# Side-chain replacements in an antibody Fv against a CENP-V/GFA domain-containing protein

The target was a CENP-V/GFA domain-containing protein from Pseudomonadota.

Target sequence: MQTEKTLNGECLCGEVSWKMNGPYEFFGMCQCSRCRKVTGAAFATNLFVKPEQFVWLSGENNRGEFALPSPNTFGNAFCHNCGSRVPRQTSRGWMLLPLGSSIKSPNIKPTLVCPEDHTDWFTRLDEII

Starting Fv, with VH and VL each numbered sequentially: VH: QVQLVQSGAEVKKPGSSVKVSCKASGYTFISGDISWVRQAPGQGLEYLGIIILLNDKTNYNEKFKGRVTITADKSTSTAYMELSSLRSEDTAVYYCARDDAFSEVPIALMAVWGQGTMVTVSS VL: DVVMTQSPLSLPVTLGQPASISCRSSQSLRLDRDLSLLYWFQQRPGQSPRRLIYEASKRSSGVPDRFSGSGSGTDFTLKISRVEAEDVGVYYCMQAIQDPLTFGQGTKLEIK

Computed backbone of the complex, before any changes:
Amino acid sequence: MQTEKTLNGECLCGEVSWKMNGPYEFFGMCQCSRCRKVTGAAFATNLFVKPEQFVWLSGENNRGEFALPSPNTFGNAFCHNCGSRVPRQTSRGWMLLPLGSSIKSPNIKPTLVCPEDHTDWFTRLDEII
Amino acid sequence: QVQLVQSGAEVKKPGSSVKVSCKASGYTFISGDISWVRQAPGQGLEYLGIIILLNDKTNYNEKFKGRVTITADKSTSTAYMELSSLRSEDTAVYYCARDDAFSEVPIALMAVWGQGTMVTVSS
Amino acid sequence: DVVMTQSPLSLPVTLGQPASISCRSSQSLRLDRDLSLLYWFQQRPGQSPRRLIYEASKRSSGVPDRFSGSGSGTDFTLKISRVEAEDVGVYYCMQAIQDPLTFGQGTKLEIK
């Protein structure tokens, strides 16, 4: 199921758009403080694919990037026009896709990442109901 | 849950090589990094190097560069550390360690440790 | 290389009393305003090291709340609010701001 799907995504203004062909390598829901800072939310939902599975459809040159200093190259990429998070290639080689920007909602579940680093007001989704 | 199981103790002669294995079990092997650390008897911890499993890139402590090689076999979920040109001062327990979850940021290092492998170098 | 200096190197403590271990780095471990890449490990006799604290002050899963880390930049402290018998062992700090990763010399905690 996760191995055969094509996904399309775009930033809020539509200037940056992309496509990926499955299978994806990893889907994580990360609660670390840096993922919270780049999203402004309790977590980030990051889909990882190999570079050869990823294609820019438009707006690759309209992206800005930020990276923390070495040795850890955590970073963020964003659309210059609307500020939305957009895909970037990580230092580990995979493309990181912010799955919240997919045009169609894929039926896939993330693995929880960095649960120890959750914020006090949110630990798990099932605790909010 | 990640567990790391290392190969058994070894006795080696000076000038030879040793290759220690570190087999991971749990979630996705490729989603973490494997570091190697040693501890000589009665001494502190010393970092040897790391392999980034996503792309097989390695970074070695310059003190050991040229003698240490870290590799991985993704099909068996096993990392390896090989130390060549052994000297008596290389007698130590060798540990592997890794992240306890997939993380883009390596600041979650060394959350899980192997049991250690004693390597004794004597003539 | 970043030099990590621990004090004391030997720490005899009475059961139930607090303990404090200092770690100083030769350069700043600060990655950003609120984040220092400083780790604490515990090694009980005959065992592998166990991570206690990551990012200077965050407890690893399963670590009792009597352990706390504090500090930023170059000066860090591990505190045990009330020492128990199972806390005997050697404690190491480690930096991850610069390759190679380096450890302090270790602090041996003993019950007197």
């Amino acid at each position: 199921m996760q191995t055969e799907k094509t996904l399309n995504g775009e930033c809020l203004c539509g200037e940056v758009s992309w496509k990926m062909n499955g299978p994806y390598e990893f889907f994580g829901m990360c609660q670390c403080s840096r993922c919270r800072k780049v999203t402004g939310a309790a977590f980030a939902t990051n889909l990882f694919v190999k570079p050869e599975q990823f294609v820019w459809l438009s707006g690759e040159n309209n992206r800005g990037e930020f990276a923390l200093p070495s040795p850890n190259t955590f970073g963020n990429a964003f659309c210059h026009n609307c500020g939305s998070r957009v895909p970037r290639q990580t230092s580990r080689g995979w493309m990181l896709l912010p799955l919240g920007s997919s045009i169609k909602s894929p039926n896939i579940k993330p693995t929880l990442v960095c649960p120890e680093d959750h914020t006090d007001w949110f630990t798990r989704l099932d605790e909010i109901i | 849950q990640v567990q790391l199981v290392q190969s058994g103790a070894e006795v080696k002669k000076p000038g030879s090589s040793v290759k220690v294995s570190c087999k991971a079990s749990g979630y996705t092997f490729i989603s973490g990094d494997i570091s190697w650390v040693r501890q000589a008897p009665g001494q502190g911890l010393e970092y040897l190097g790391i392999i980034i499993l996503l792309n097989d890139k390695t970074n070695y402590n310059e003190k050991f560069k040229g003698r240490v090689t870290i590799t991985a076999d993704k099909s068996t979920s096993t990392a390896y550390m090989e130390l060549s040109s052994l000297r008596s001062e290389d007698t130590a327990v060798y540990y592997c360690a890794r992240d306890d979850a997939f993380s883009e940021v390596p600041i979650a290092l060394m959350a899980v440790w192997g049991q250690g492998t004693m390597v004794t170098v004597s003539s | 290389d970043v030099v990590m200096t621990q004090s004391p190197l030997s720490l005899p403590v009475t059961l139930g009393q607090p303990a404090s271990i200092s770690c100083r780095s030769s350069q700043s471990l600060r990655l950003d305003r609120d984040l220092s890449l400083l780790y604490w490990f515990q090694q009980r006799p005959g065992q592998s090291p166990r991570r206690l604290i990551y990012e200077a002050s965050k407890r690893s899963s399963g670590v009792p709340d009597r352990f706390s880390g504090s500090g930023s930049g170059t000066d860090f402290t591990l505190k045990i609010s009330r020492v128990e018998a199972e806390d005997v062992g050697v404690y190491y700090c480690m930096q991850a701001i610069q390759d190679p990763l380096t450890f302090g010399q270790g602090t041996k905690l003993e019950i007197k």

Every structure and binding outcome described here came from computational prediction, and none was measured.

## The CDR-H3 tip and CDR-L1

Step 1 made two replacements in the starting Fv, VH S103M and VH P106L. What they did to predicted binding was leave it about as it was. VH S103 had hydrogen-bonded to target R92 through its backbone, and methionine kept that bond while adding a contact with target F48. VH P106 had only grazed target N72 and R92, whereas leucine rested against N72. Elsewhere, VH I107 reached target C32 and C114, and VH L54 lost its contact with target R92. The extra packing brought no net gain, so the starting Fv remained the template, meaning the best design so far and the base for the next step.

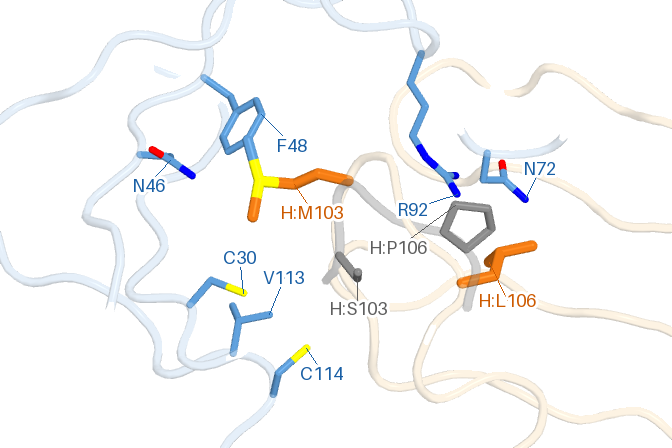
VH S103M and P106L are shown near target F48, N72 and R92, with old side chains in gray, new ones in orange and target residues in blue. Here and below, any dashes link polar atoms that lie close in one sampled model; the discussion ignores those that don't recur across predictions.

Step 2 was VL D32R. Upon this replacement, the complex was predicted to form about as readily as before. The aspartate had made only marginal contact with target K37. Arginine lay against target L68, but it also brought a positive charge close to that lysine, and the two effects may have cancelled. In CDR-H3, the backbone hydrogen bond to target R92 passed from VH S103 to VH A101. The template was unchanged.

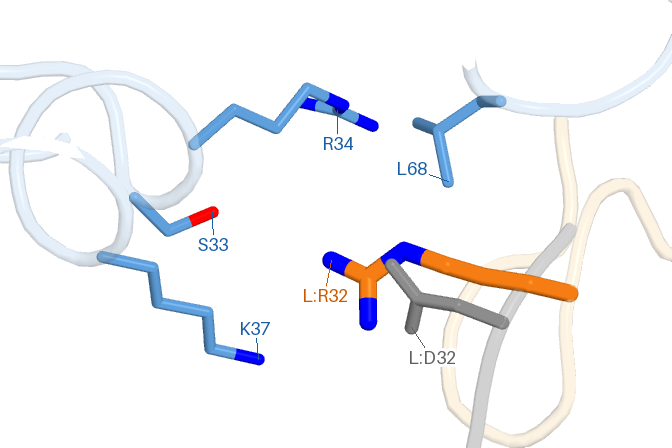
VL D32R is shown with target S33, R34, K37 and L68.

## The VH loops facing target F26 and W94

Step 3 was VH L54E. According to the prediction, this variant bound the target worse than the template. Leucine had rested on target R92 and W94. The variant could not be placed on the target reliably, so there were no new contacts to compare. One plausible reading was that a carboxylate, which is costly to pull out of water, suited the tryptophan ring poorly even with an arginine nearby. Leucine was kept.

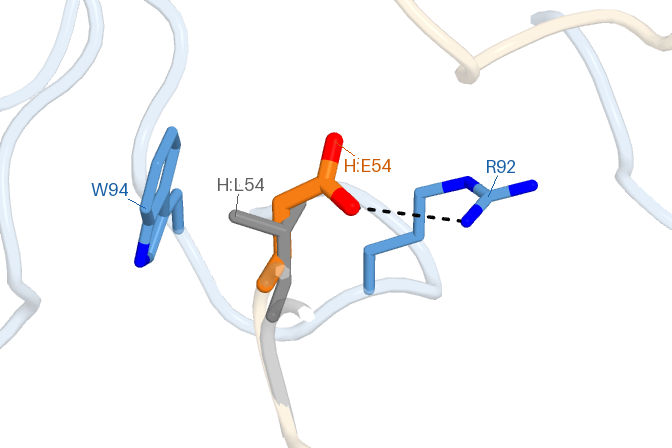
VH L54E is shown with target R92 and W94.

Step 4 tried VH S31T with VH D100F, and modelled binding rose sharply. VH S31 had held no lasting contact, while threonine, larger by a methyl group, leaned on target E25. VH D100 had sat close to target E116, one negative charge beside another. Phenylalanine removed that pairing and settled against the ring of target F26.

The Fv also shifted on the target. VH F102 gained a contact with target E25 and VL Y54 hydrogen-bonded to target E116, while VH L54 and S103 lost their contacts with target R92. Exchanging charge repulsion for aromatic packing was a likely source of the gain, although this step could not divide the credit between the two replacements. Both were carried forward into the template.

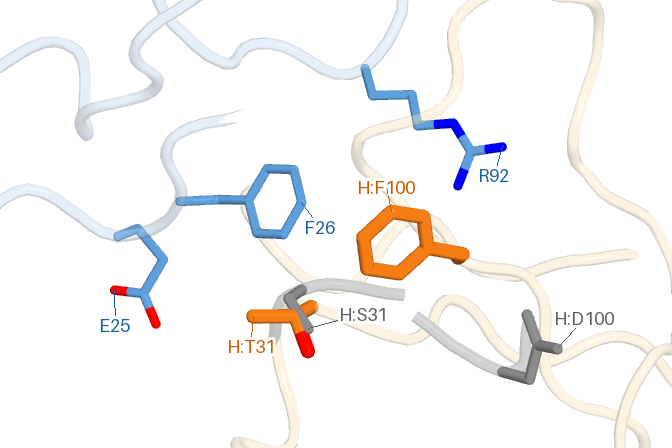
VH S31T and D100F are shown with target E25, F26 and R92, with the previous Fv laid onto the new pose.

Step 5 was VH L54Y. What it did to predicted binding was weaken it greatly. In the template, leucine lay against target G93 and W94. Tyrosine kept both partners and extended to target K50 and P51, but the contact of VH T31 with target E25 disappeared, as did the hydrogen bond from VL Y54 to target E116. The larger, stiffer side chain may have fitted only by unsettling other parts of the interface. Touching more of the target did not amount to a better fit, and the replacement was dropped.

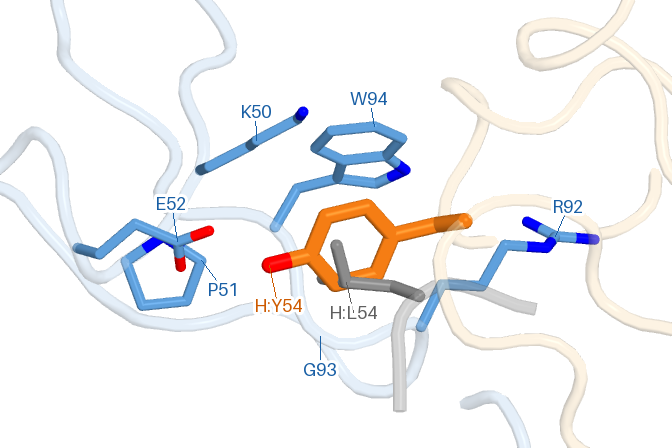
VH L54Y is shown among target K50, P51, G93 and W94.

## CDR-H3 and CDR-L1 around the target helix at R34

Step 6 combined VH V105I and VH I107V. Upon these replacements, the modelled complex formed about as readily as with the template. VH V105 had lain against target R34, whereas isoleucine only skimmed R34, R92 and C114. VH I107 had no consistent partner in this template, and valine merely brushed target R92. A salt bridge from VH D99 to target R92 was lost, and VL K58 gained packing against target D117. The two positions seemed to tolerate this small exchange between branched, nonpolar side chains, but neither replacement was kept.

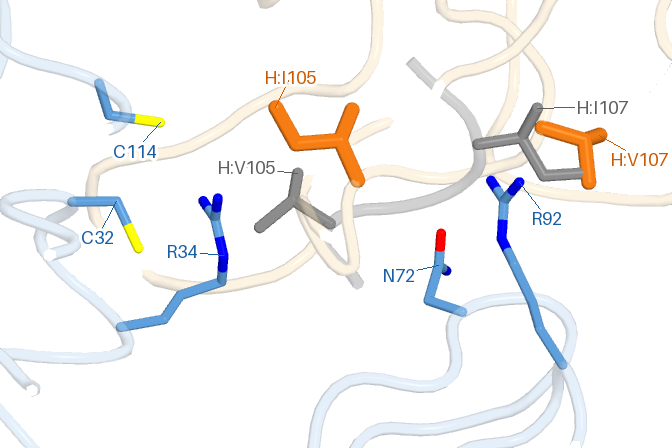
VH V105I and I107V are shown near target R34, R92 and C114.

Step 7 was VH V105F. The prediction had this variant binding worse than the template. Phenylalanine retained the valine's contact with target R34 and added T73 and F74. However, VH T31 and F102 both came away from target E25, and VH P106 left target N72. As in step 5, a bulky ring gained local contacts while others were lost, which suggested that the loop had too little room for it. Valine stayed.

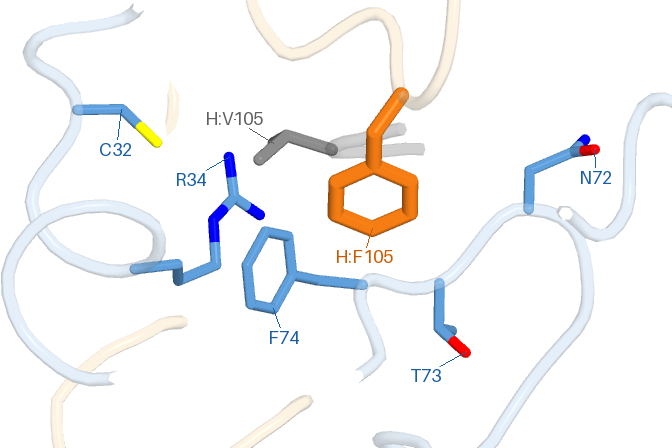
VH V105F is shown with target R34, N72, T73 and F74.

Step 8 tried VH F100Y with VL R33E, and binding dropped in the model. VH F100 had rested on target F26, but tyrosine found no stable contact. VL R33 had been close to the positive charge of target K37, and glutamate removed that repulsion without forming a salt bridge. Nearby, VH T31 moved from target E25 to F26, and VH D99 lost its salt bridge to target R92. The added hydroxyl may have disturbed the pairing of the aromatic rings, but the decline could not be assigned to either replacement alone. Both were set aside.

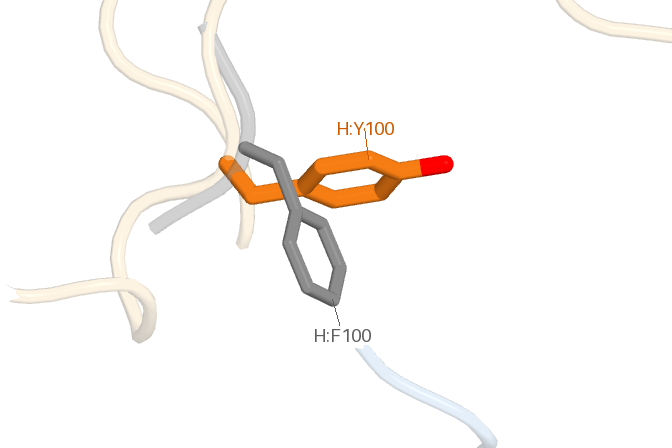
VH F100Y is shown with the previous Fv laid onto the new pose and no target residue near enough to be drawn.

Step 9 was VL L35N. Its predicted effect was to strengthen binding greatly. Leucine had leaned on target R34, whereas asparagine hydrogen-bonded to the adjacent S33. Target R34 gained a packing partner in VL L31, and VL K58 packed against target D117. With S33, R34 and K37, this target helix presented a polar surface, and a small amide able to make a hydrogen bond probably matched it better than a hydrocarbon did. Because it was made alone, this replacement could be credited with the gain. It joined VH T31 and F100 in the template.

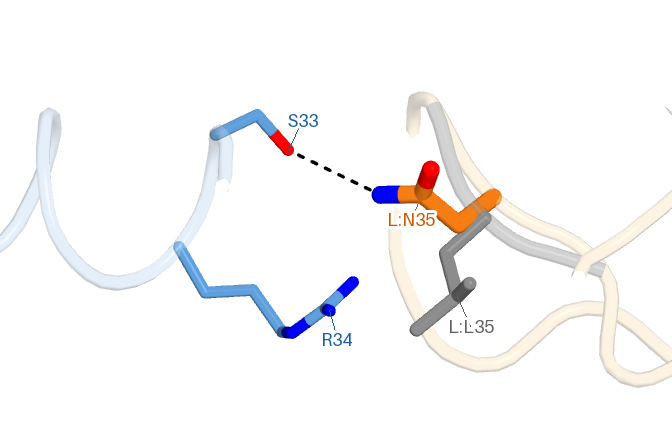
VL L35N is shown with target S33 and R34.

## The target's aromatic patch at F26, F48 and W94

Step 10 was VH F102R. Upon this replacement, the complex was predicted to form far less readily. Phenylalanine had nestled among target E25, F26, F48 and W94. Arginine kept none of these contacts and only grazed target R92. The Fv shifted, with VH I30 leaving target W94 and VH L54 leaving target G93. New polar contacts, including a salt bridge from VL R51 to target E116, did not make up the difference. VH F102 appeared to anchor the Fv in an aromatic cluster that was ill suited to a flexible, charged side chain, and it was retained.

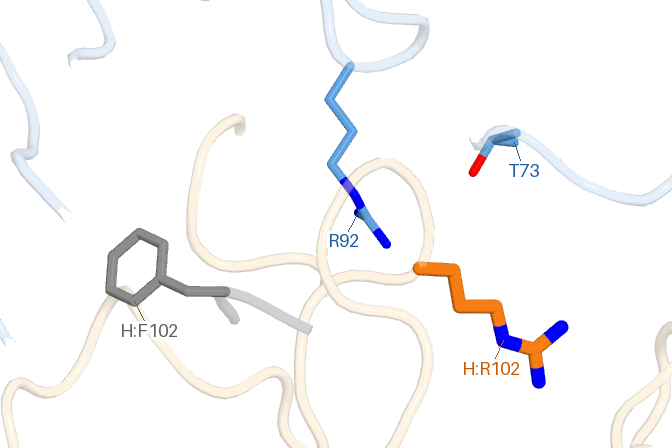
VH F102R is shown with target T73 and R92, with the previous Fv laid onto the new pose.

Step 11 was VH I30T. According to the prediction, the variant bound worse than the template. Isoleucine had lain against target W94, while threonine made only glancing contact with W94 and E25. The neighbouring VH T31 also lost its contact with target E25. Threonine is branched like isoleucine but shorter and more polar, so it probably covered the tryptophan ring less well. It was not carried forward.

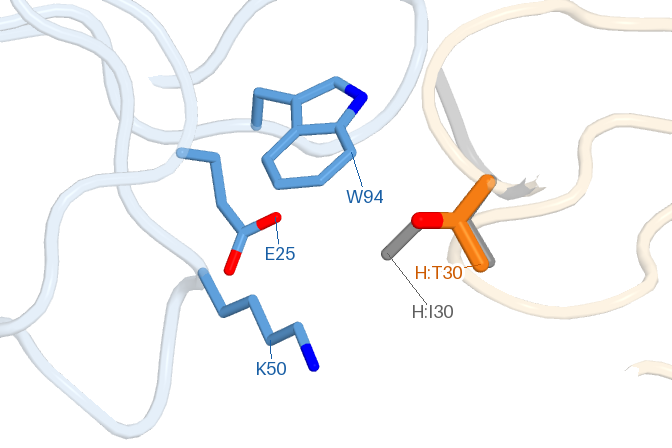
VH I30T is shown with target E25, K50 and W94.

Step 12 tried VH F100E, and computed binding fell. The contact with target F26 vanished, and glutamate found no lasting partner, although VH D33 gained packing against target R92. This single replacement showed that the side chain at VH 100 mattered in its own right. Neither aspartate, tyrosine nor glutamate had reproduced the contact with target F26, which pointed to a preference for a wholly nonpolar ring. The template kept phenylalanine.

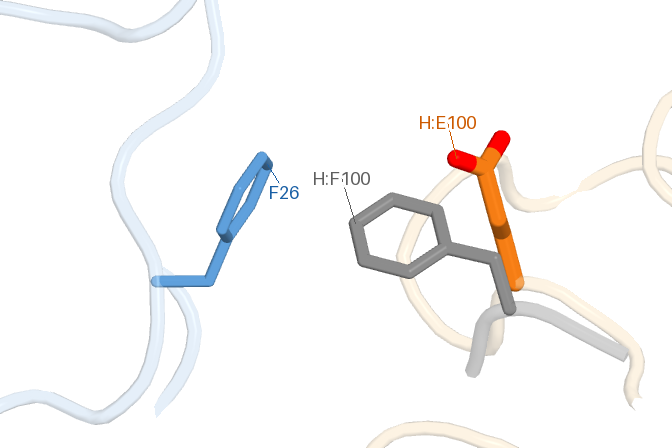
VH F100E is shown with target F26.

Step 13 was VH I30M. What it did to modelled binding was leave it essentially as it was. Methionine rested on target W94 as isoleucine had. Read alongside step 11, this suggested that nonpolar reach mattered more at VH 30 than exact shape. VH F100 gained contacts with target R92 and V113, while VH T31 again lost target E25, so losing that contact did not always bring a penalty. The template kept isoleucine.

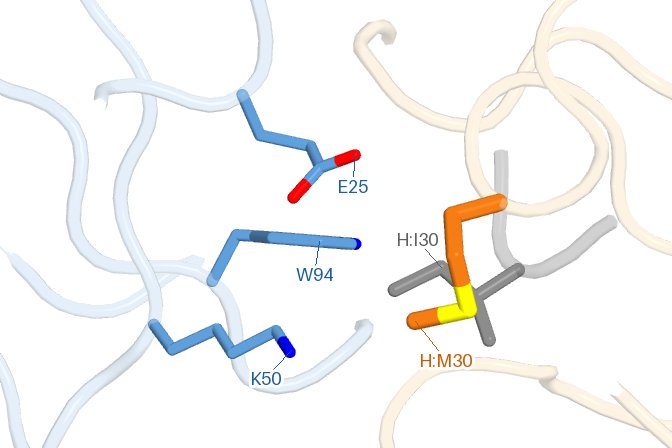
VH I30M is shown with target E25, K50 and W94.

## CDR-H2 and the VL loops

Step 14 paired VH L54G with VL I97L. Upon these replacements, the complex formed far less readily in the prediction. VH L54 had packed against target K50, G93 and W94, whereas glycine, with no side chain, scarcely reached R92 and W94. At VL 97, isoleucine and leucine both just brushed target S70 and P71. Lost packing at VH 54, perhaps with a more flexible loop, was therefore the likelier cause, although neither replacement was tested alone. Neither entered the template.

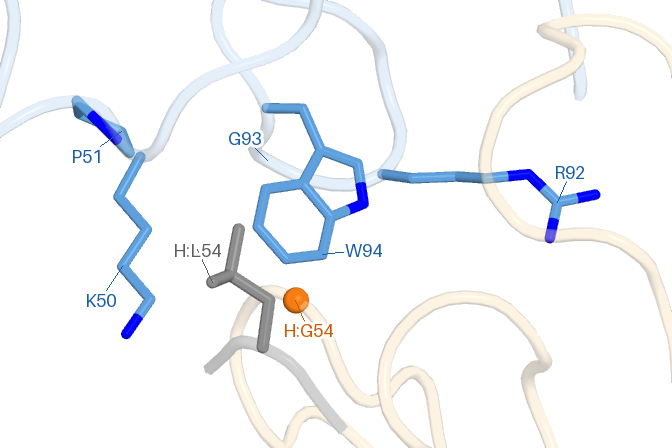
VH L54G is shown near target K50, R92, G93 and W94.

Step 15 combined VL N35L and VL L37G. The variant was predicted to bind worse than the template. Returning VL 35 to leucine exchanged the hydrogen bond with target S33 for the earlier contact with R34, and the direction of the outcome agreed with step 9. VL 37 had no consistent target contact as either leucine or glycine, so the contacts left its contribution unexplained. VL L31 also lost target L68, and VH I107 lost target C114. The pair was discarded.

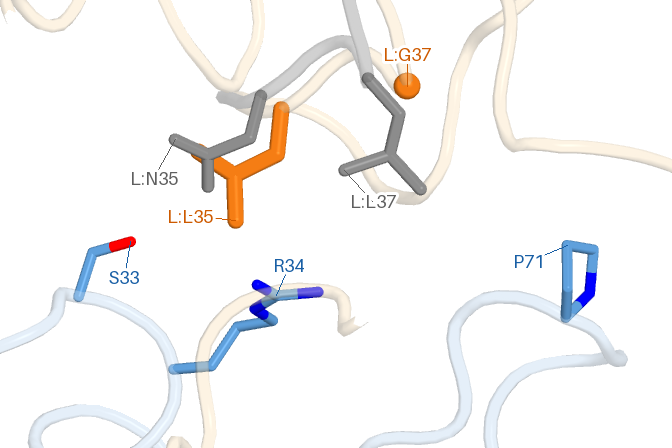
VL N35L and L37G are shown with target S33, R34 and P71.

## The interface as a whole

The best design of the series was the template from step 9, carrying VH S31T, VH D100F and VL L35N. It was predicted to bind far better than the starting Fv, and its interface was modelled with confidence.

Its sequence: VH: QVQLVQSGAEVKKPGSSVKVSCKASGYTFITGDISWVRQAPGQGLEYLGIIILLNDKTNYNEKFKGRVTITADKSTSTAYMELSSLRSEDTAVYYCARDFAFSEVPIALMAVWGQGTMVTVSS VL: DVVMTQSPLSLPVTLGQPASISCRSSQSLRLDRDNSLLYWFQQRPGQSPRRLIYEASKRSSGVPDRFSGSGSGTDFTLKISRVEAEDVGVYYCMQAIQDPLTFGQGTKLEIK

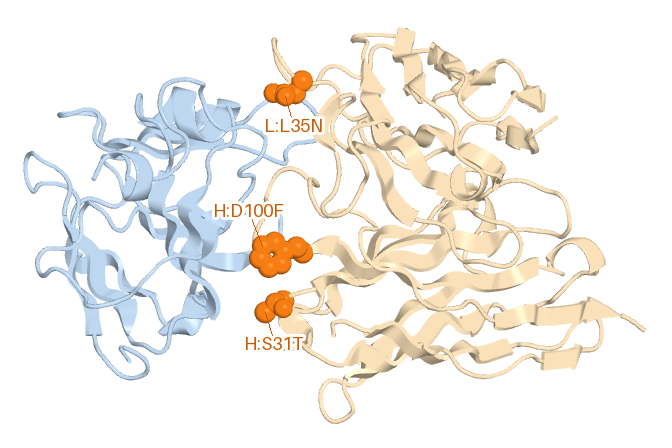
The whole final complex is shown with the target in pale blue, the Fv in pale orange and the side chains that differ from the start as orange spheres.

The predictions favored nonpolar side chains of suitable size over the target's aromatic patch. Phenylalanine was preferred at VH 102, against target F26, F48 and W94, and at VH 100, against target F26. Target W94 was also served by leucine at VH 54 and by isoleucine or methionine at VH 30. VH T31 touched target E25, but its own contribution was never isolated.

Around that patch, the favored design met polar residues with polar partners, most clearly asparagine at VL 35 for target S33. Its acidic side chains faced the target's basic ones: VH D33 and D99 paired with target R92, VH E104 with target R88, VL D32 and E55 with target R34, and VL D34 with target K37. These salt bridges appeared in the model, though their individual importance was not established.

The predictions argued against the charged replacements tried at VH 54, 100 and 102, a short polar residue at VH 30, and leucine at VL 35. They also disfavored large rings at VH 54 and 105, where leucine and valine, respectively, fared better despite touching less of the target.